Substitutions in a nanobody designed against Desulfurella NADH dehydrogenase

The target was NADH dehydrogenase from Desulfurella, possibly a single domain of it: MERKIKKLSIIISRNGFEEVLPGLIMANGARMEGIDVMLFFTSFGLDAIIESTMDNLPLINKTHPELTMETMKQAMEKYDFPTIREFVEMIHDSGAKIYACRATVDLWGVKKEDFCPEVDDIISVGQFYTFSDDAQIIFT

The starting nanobody, numbered sequentially like the target, was: QVQLQESGGGLVQAGGSLRLSCVASGRDFKIKSLVWFRQAPGKERKFVAAIYERGIMFAESVKGRFTISRDNAKNTVHLQMNSLKPEDTAVYYCHSRDYALRETYWGKGTQVTVSS

In silico complex, binder last:
């Protein structure tokens, strides 16, 4: 059966642990299905690919007060659930491209060496659209 | 310090099988994830297959023909390559990470040659 979704671009724009995770789950799942994937991190989403912040993203939702970062980390370890860093590594190792937004990099003064090694390049929104030709686009 | 070593490469006829192994050695390093890449002469290194704590991935070109497994007691990952094609000819490398130390490791590679 021929797959209809062949290419996927996922924008990750927020920095809450629970806000970043769904886009990474979808990207990883897409790679497991053979779908070509690009991740584009913009705005506060850059925190998920910066070496100094990516291991300590905050849990910001308050409607589940029993969930803290400590209880979440314990559950993730118990069930061998990947960390943000591990997802980024797995997705990139499988052949996906990972980009940071040029505008956000410039606005925040982020340096290229601040990024984890899996970041392939810093690109403009114009380049994002060029690279997303014929892609389905998910904004998270 | 930490070393990855591939083995099991060689010459095989099309349609045949080979089993590659990657063993990790070095102080207290245990494989959590291992990725196989291959590189044909004059080409870029390409993803082949990976085993992670939560899953297994294959490149589309090898899906259904290759399988991957781990033996944690021996700190070893195996890549079983069946129904081999001349297009599978390449040097195969294993790659792993130490998440605590944020280090990456590459094996030296093993040659796989598939003749028609």
């Amino acid at each position: 059966m021929e797959r209809k979704i062949k290419k996927l671009s996922i924008i990750i724009s927020r920095n809450g642990f629970e806000e970043v995770l769904p886009g990474l789950i979808m990207a990883n799942g897409a790679r497991m299905e053979g779908i070509d994937v690009m991740l584009f991190f913009t705005s506060f989403g850059l925190d998920a690919i910066i070496e100094s912040t990516m291991d300590n993203l905050p849990l910001i939702n308050k409607t589940h007060p029993e969930l803290t970062m400590e209880t979440m980390k314990q559950a993730m370890e118990k069930y061998d659930f990947p960390t943000i860093r591990e997802f980024v590594e797995m997705i990139h190792d499988s052949g996906a491209k990972i980009y940071a937004c040029r505008a956000t990099v410039d606005l925040w003064g982020v340096k290229k060496e601040d990024f984890c090694p899996e970041v392939d390049d810093i690109i403009s929104v114009g380049q994002f659209y060029t690279f997303s030709d014929d892609a389905q686009i998910i904004f998270t | 310090q930490v070393q990855l070593q591939e083995s099991g490469g060689g010459l095989v006829q099309a349609g045949g099988s080979l089993r590659l192994s990657c063993v990790a050695s070095g102080r207290d390093f245990k494989i959590k994830s291992l990725v196989w890449f291959r590189q044909a002469p004059g080409k870029e290194r390409k993803f082949v297959a990976a085993i992670y704590e939560r899953g297994i991935m294959f490149a589309e070109s090898v899906k259904g023909r290759f399988t991957i497994s781990r033996d944690n007691a021996k700190n070893t990952v195996h890549l079983q390559m069946n129904s081999l094609k001349p297009e599978d000819t390449a040097v195969y490398y294993c790659h792993s990470r130490d998440y605590a130390l944020r280090e990456t490791y590459w094996g030296k590679g093993t040659q796989v040659t598939v003749s028609s």

All structures and changes in binding were predicted by computation, not measured.

The first variant carried Y52F+R54H in CDR2 and R97Q in CDR3. The starting design, the initial template, had no reliable docking position, so these residues had no assignable contacts. The variant was a poorer predicted binder and was discarded. It also lacked a dependable pose, leaving the decline unexplained.

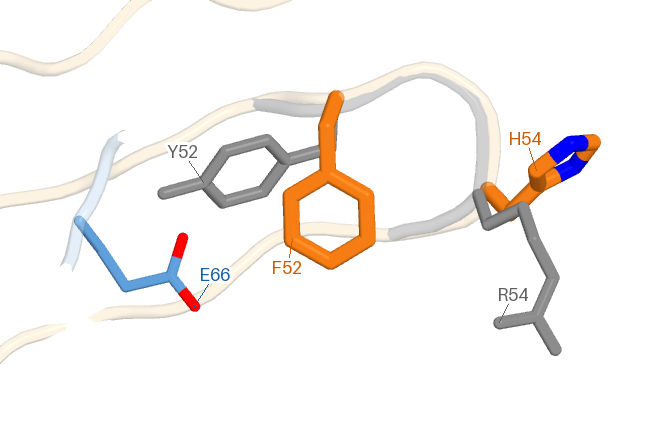
Binder R54H+Y52F near target E66, with the old binder laid onto the new pose; in the close-ups, old side chains are gray, new ones orange and target residues blue. Here and below, any dashes link polar atoms that lie close in one sampled model; only those that persist from model to model count as bonds in the text.

R97E alone reversed the charge of a CDR3 residue with no established partner. This too gave a poorer predicted binder. Its placement remained uncertain, although an added negative charge may have suited this acidic target badly.

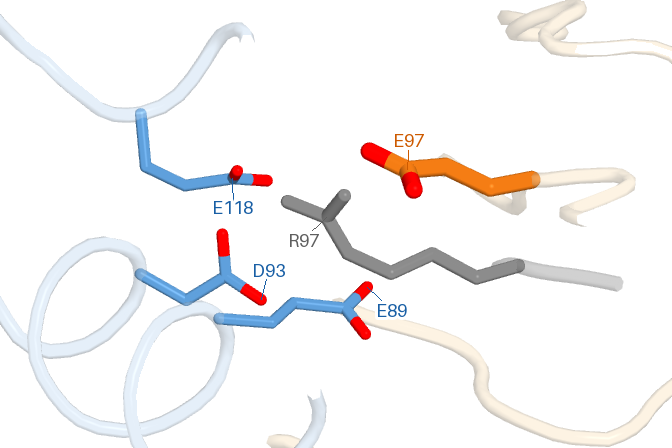
Binder R97E with target E89, D93 and E118.

Y52L exchanged the CDR2 tyrosine, whose contacts were likewise unknown, for an aliphatic side chain. The result was a poorer predicted binder, again with no trustworthy interface to explain why.

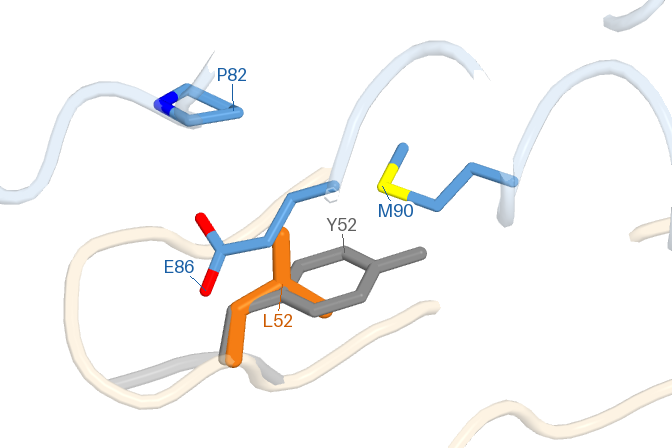
Binder Y52L with target P82, E86 and M90, the old binder laid onto the new pose.

Y99R put a positive charge in place of a CDR3 tyrosine with no defined contacts. The variant was a far better predicted binder and became the template. A well-defined complex emerged, in which R99 formed a salt bridge with target E89 and lay against target R85, despite their like charges. Pairing with E89 probably helped to fix the nanobody on this largely acidic helix.

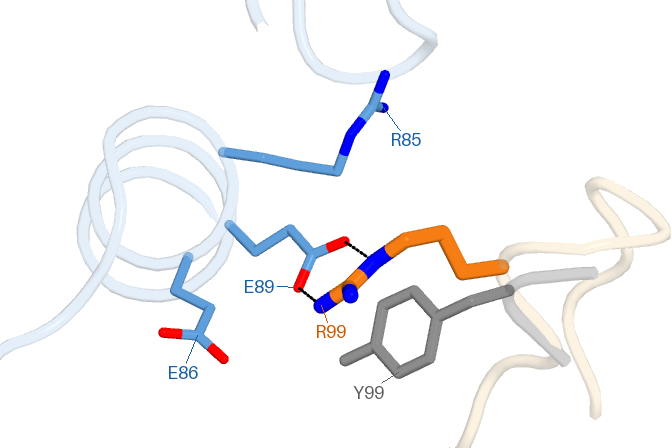
Binder Y99R with target R85, E86 and E89, the old binder laid onto the new pose.

Y52M+R54I+R97K altered three residues of that interface. Y52 had rested on target M90 and D93 and hydrogen-bonded to D93. R54 had lain against target D80, F81 and E86, forming a salt bridge with E86, while R97 had bridged to target E89 and D93. The combination was a far poorer predicted binder. It could no longer be placed reliably, plausibly because several polar anchors changed at once, though none could be singled out.

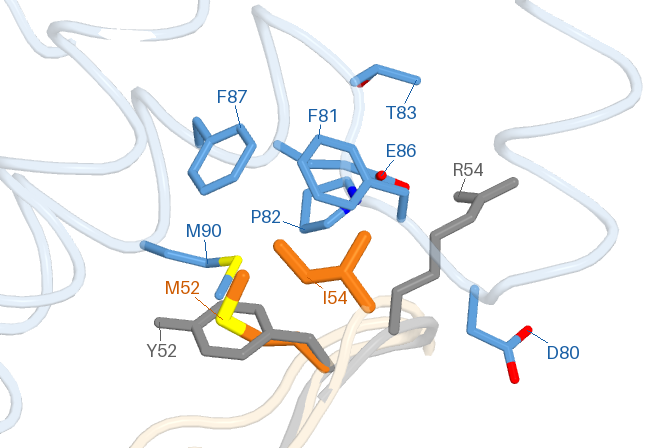
Binder R54I+Y52M with target D80, F81, P82, T83, E86, F87 and M90, the variant laid onto the earlier pose.

M57Y enlarged a CDR2 residue that touched target M90. A poorer predicted binder resulted, and the template stood. Y57 reached both target M32 and M90, and binder F37 gained contact with target D93. These additions did not explain the decline, though a rigid ring may have fitted less well between the methionines.

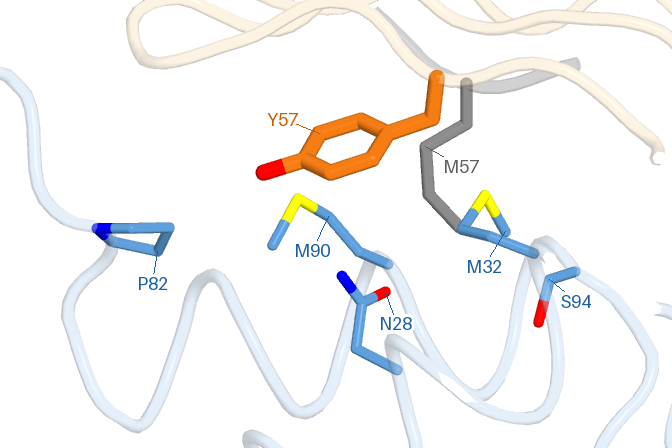
Binder M57Y with target N28, M32, P82, M90 and S94.

Y52V shortened the residue that contacted target M90 and hydrogen-bonded to D93. On its own, it made a far poorer predicted binder. The pose became uncertain, suggesting that a small hydrophobic group could not replace the tyrosine's ring and hydroxyl.

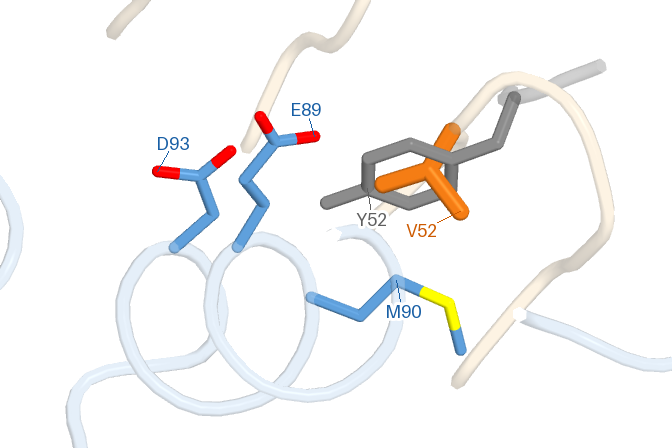
Binder Y52V with target E89, M90 and D93.

R54D+R97K replaced the arginine paired with target E86 and the one paired with target E89 and D93. This variant was a far poorer predicted binder, with no reliable pose. Aspartate would probably be repelled near target D80 and E86, but the effect of the charge-preserving lysine could not be separated from it.

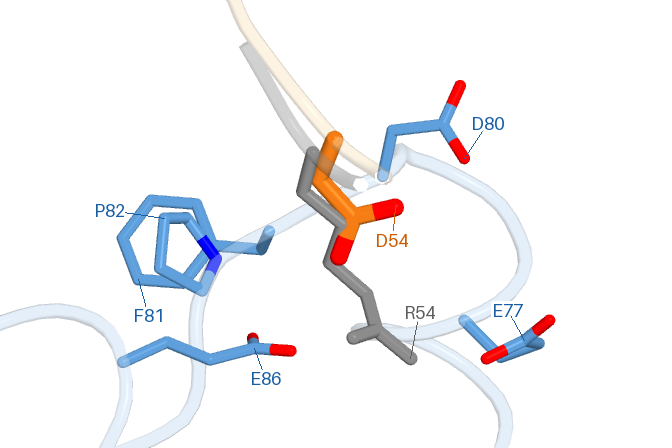
Binder R54D with target E77, D80, F81, P82 and E86, the variant laid onto the earlier pose.

R97N placed a short, neutral amide where arginine had bridged to target E89 and D93. It yielded a poorer predicted binder. The complex persisted, and binder F47 picked up target M32, but N97 made no lasting contact. Loss of the salt bridges was the likely cost.

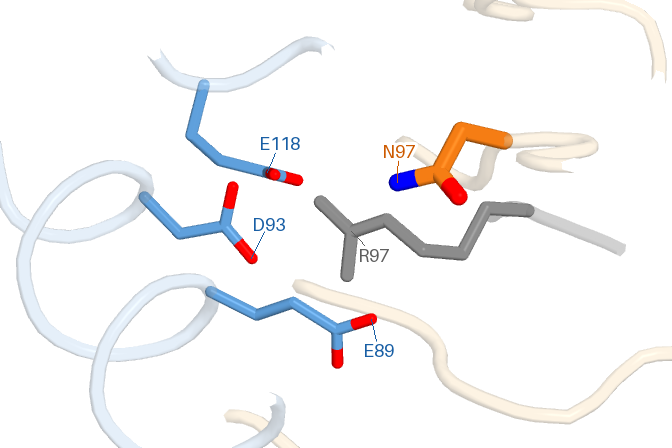
Binder R97N with target E89, D93 and E118.

Y52T kept a hydroxyl at the position facing target M90 and D93, but on a much shorter side chain. The outcome was a far poorer predicted binder that could not be docked with certainty. Together with the valine result, this suggested that the position needed the tyrosine's reach and packing surface.

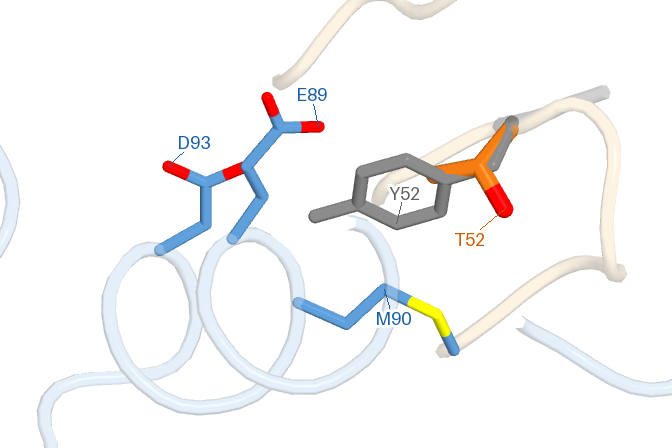
Binder Y52T with target E89, M90 and D93, the variant laid onto the earlier pose.

R54D+R97L removed both the arginine bound to target E86 and that bound to target E89 and D93. It was a far poorer predicted binder, and no dependable pose remained. Neither an acid nor a leucine could have supplied the positive charge that these carboxylates appeared to favor.

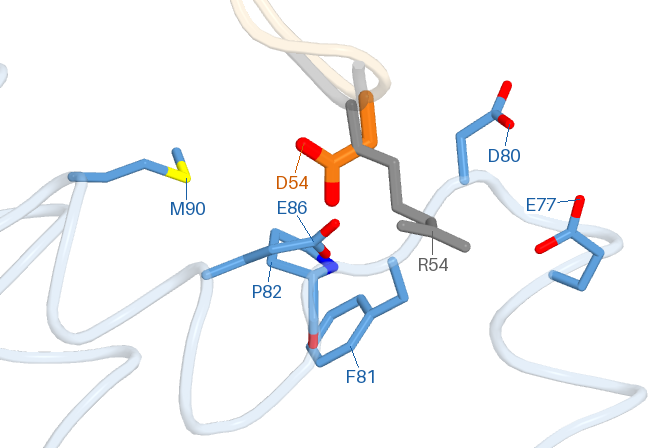
Binder R54D with target E77, D80, F81, P82, E86 and M90, the variant laid onto the earlier pose.

K32Q+M57L+F58I changed one residue in CDR1 and two in CDR2. Of the three, only M57 had made a consistent contact, with target M90. The variant proved a better predicted binder and became the template. L57 sat against both target M32 and M90, I58 grazed target M32, and Q32 stayed out of regular contact. Leucine may have fitted the methionine patch well, but no substitution was isolated, and tyrosine had reached the same pair without benefit.

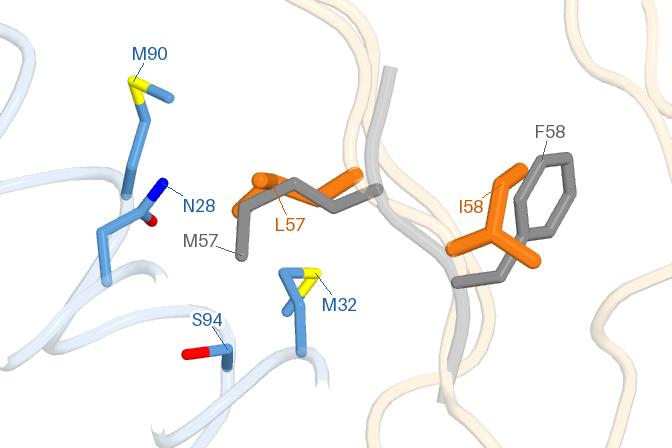
Binder M57L+F58I with target N28, M32, M90 and S94.

R54L+I58L came next. In this template, R54 formed salt bridges with target E77 and E86 and lay along D80, F81 and P82, whereas I58 only brushed target M32. The pair produced a far poorer predicted binder. L54 retained just a packing contact with E86, while L58 behaved much like I58, so losing the arginine was the more likely cause.

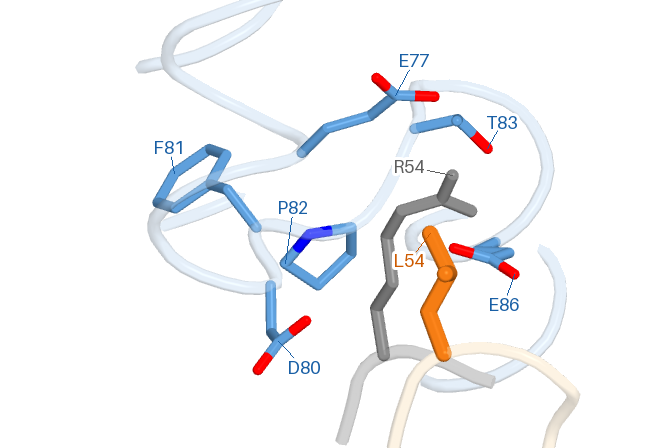
Binder R54L with target E77, D80, F81, P82, T83 and E86.

E53T+L57M+R99Y combined one new substitution with two reversions. E53 had sat near the like-charged target E86, L57 on target M32 and M90, and R99 against target R85 with a salt bridge to E89. This was a far poorer predicted binder. T53 scarcely reached E86, M57 added target S94, and Y99 packed against and hydrogen-bonded to E89. Given the earlier effect of Y99R alone, the missing salt bridge probably outweighed any relief of repulsion at position 53.

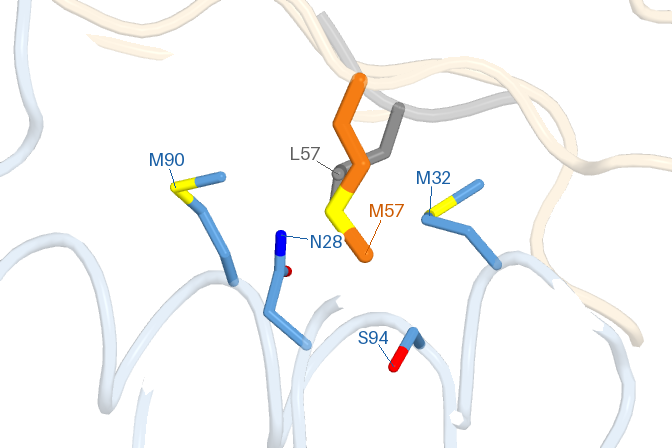
Binder L57M with target N28, M32, M90 and S94.

D28G in CDR1 was combined with G55A in CDR2; neither original residue had a persistent target contact. A better predicted binder emerged and was carried forward. The new methyl group of A55 rested on target M90, while G28 still made no steady contact. Extra hydrophobic packing may have helped, as may removing a negative charge near an acidic target, but the two were not tested apart.

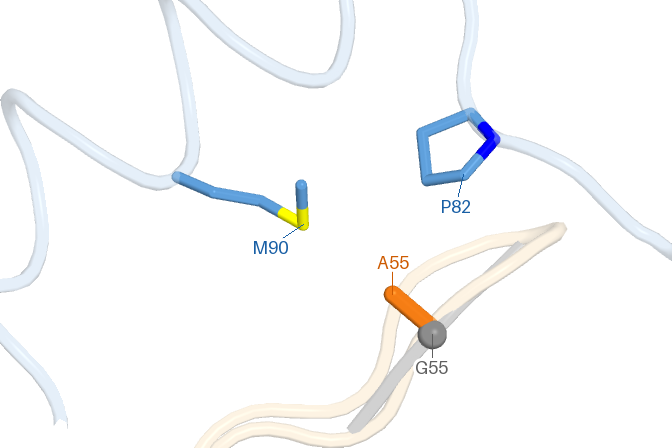
Binder G55A with target P82 and M90.

Y52M+R99G replaced the tyrosine that contacted target M90 and D93 and the arginine that contacted target R85 and E89. The variant was a far poorer predicted binder and had no reliable placement. The likely reason was the joint loss of the hydrogen bond to D93 and the salt bridge to E89.

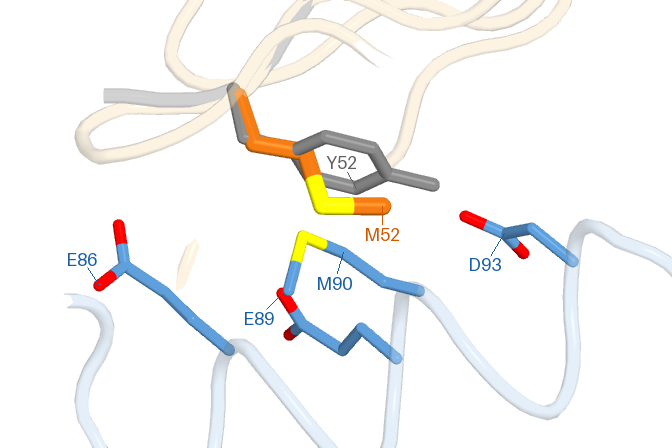
Binder Y52M with target E86, E89, M90 and D93, the variant laid onto the earlier pose.

V35N+E53H+L57Q altered the CDR1 valine lying on target D93, the glutamate near target E86 and the leucine on target M32 and M90. It gave a poorer predicted binder. N35 and H53 made only marginal contact with D93 and E86, respectively, while Q57 kept both methionines and hydrogen-bonded to target N28. Binder F47 and the backbone of binder E60 engaged target M32, and R99 gained packing on target E89. However, R97 lost its salt bridge to E89, and binder R102 its packing on target E51. These losses may have outweighed the gains, though no single substitution could be held responsible.

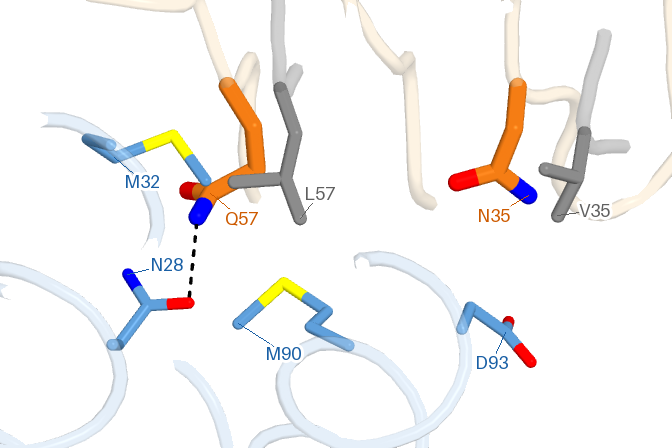
Binder L57Q+V35N with target N28, M32, M90 and D93.

The best design was therefore the template carrying D28G+K32Q+G55A+M57L+F58I+Y99R, a far better predicted binder than the start, with a confidently modelled interface: QVQLQESGGGLVQAGGSLRLSCVASGRGFKIQSLVWFRQAPGKERKFVAAIYERAILIAESVKGRFTISRDNAKNTVHLQMNSLKPEDTAVYYCHSRDRALRETYWGKGTQVTVSS

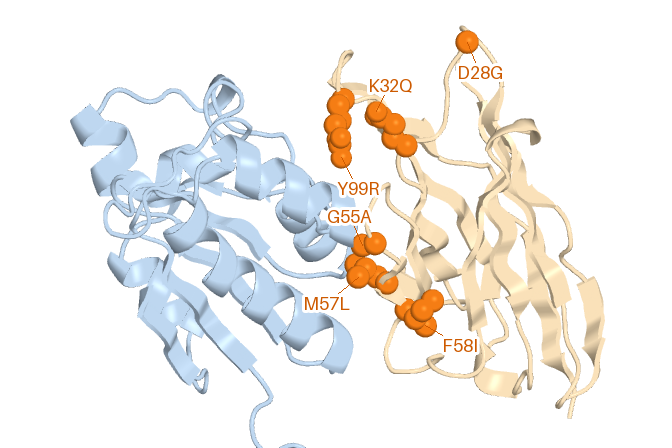
The final complex, with the target pale blue, the binder pale orange and side chains that differ from the start as orange spheres.

Overall, the predictions favored arginines facing the target's acidic surface: binder R54 for target E77 and E86, R97 for target E89, D93 and E118, and R99 for target E89. Binder R102 also paired with target E51 but was never varied. They favored tyrosine at binder position 52, covering target M90 and hydrogen-bonding to D93. Less certainly, since these were changed only in combination, they favored modest aliphatic side chains nearby: binder A55 and L57 on the target M32/M90 patch, and V35 against target D93.

The predictions argued against neutral or acidic replacements for arginines 54, 97 and 99, short side chains at 52, and tyrosine at 57. Lysine at 97 was never assessed alone. Binder E53 and E60 remained near the like-charged target E86 and E33, but neither variant that replaced E53, both with other substitutions, was a better predicted binder.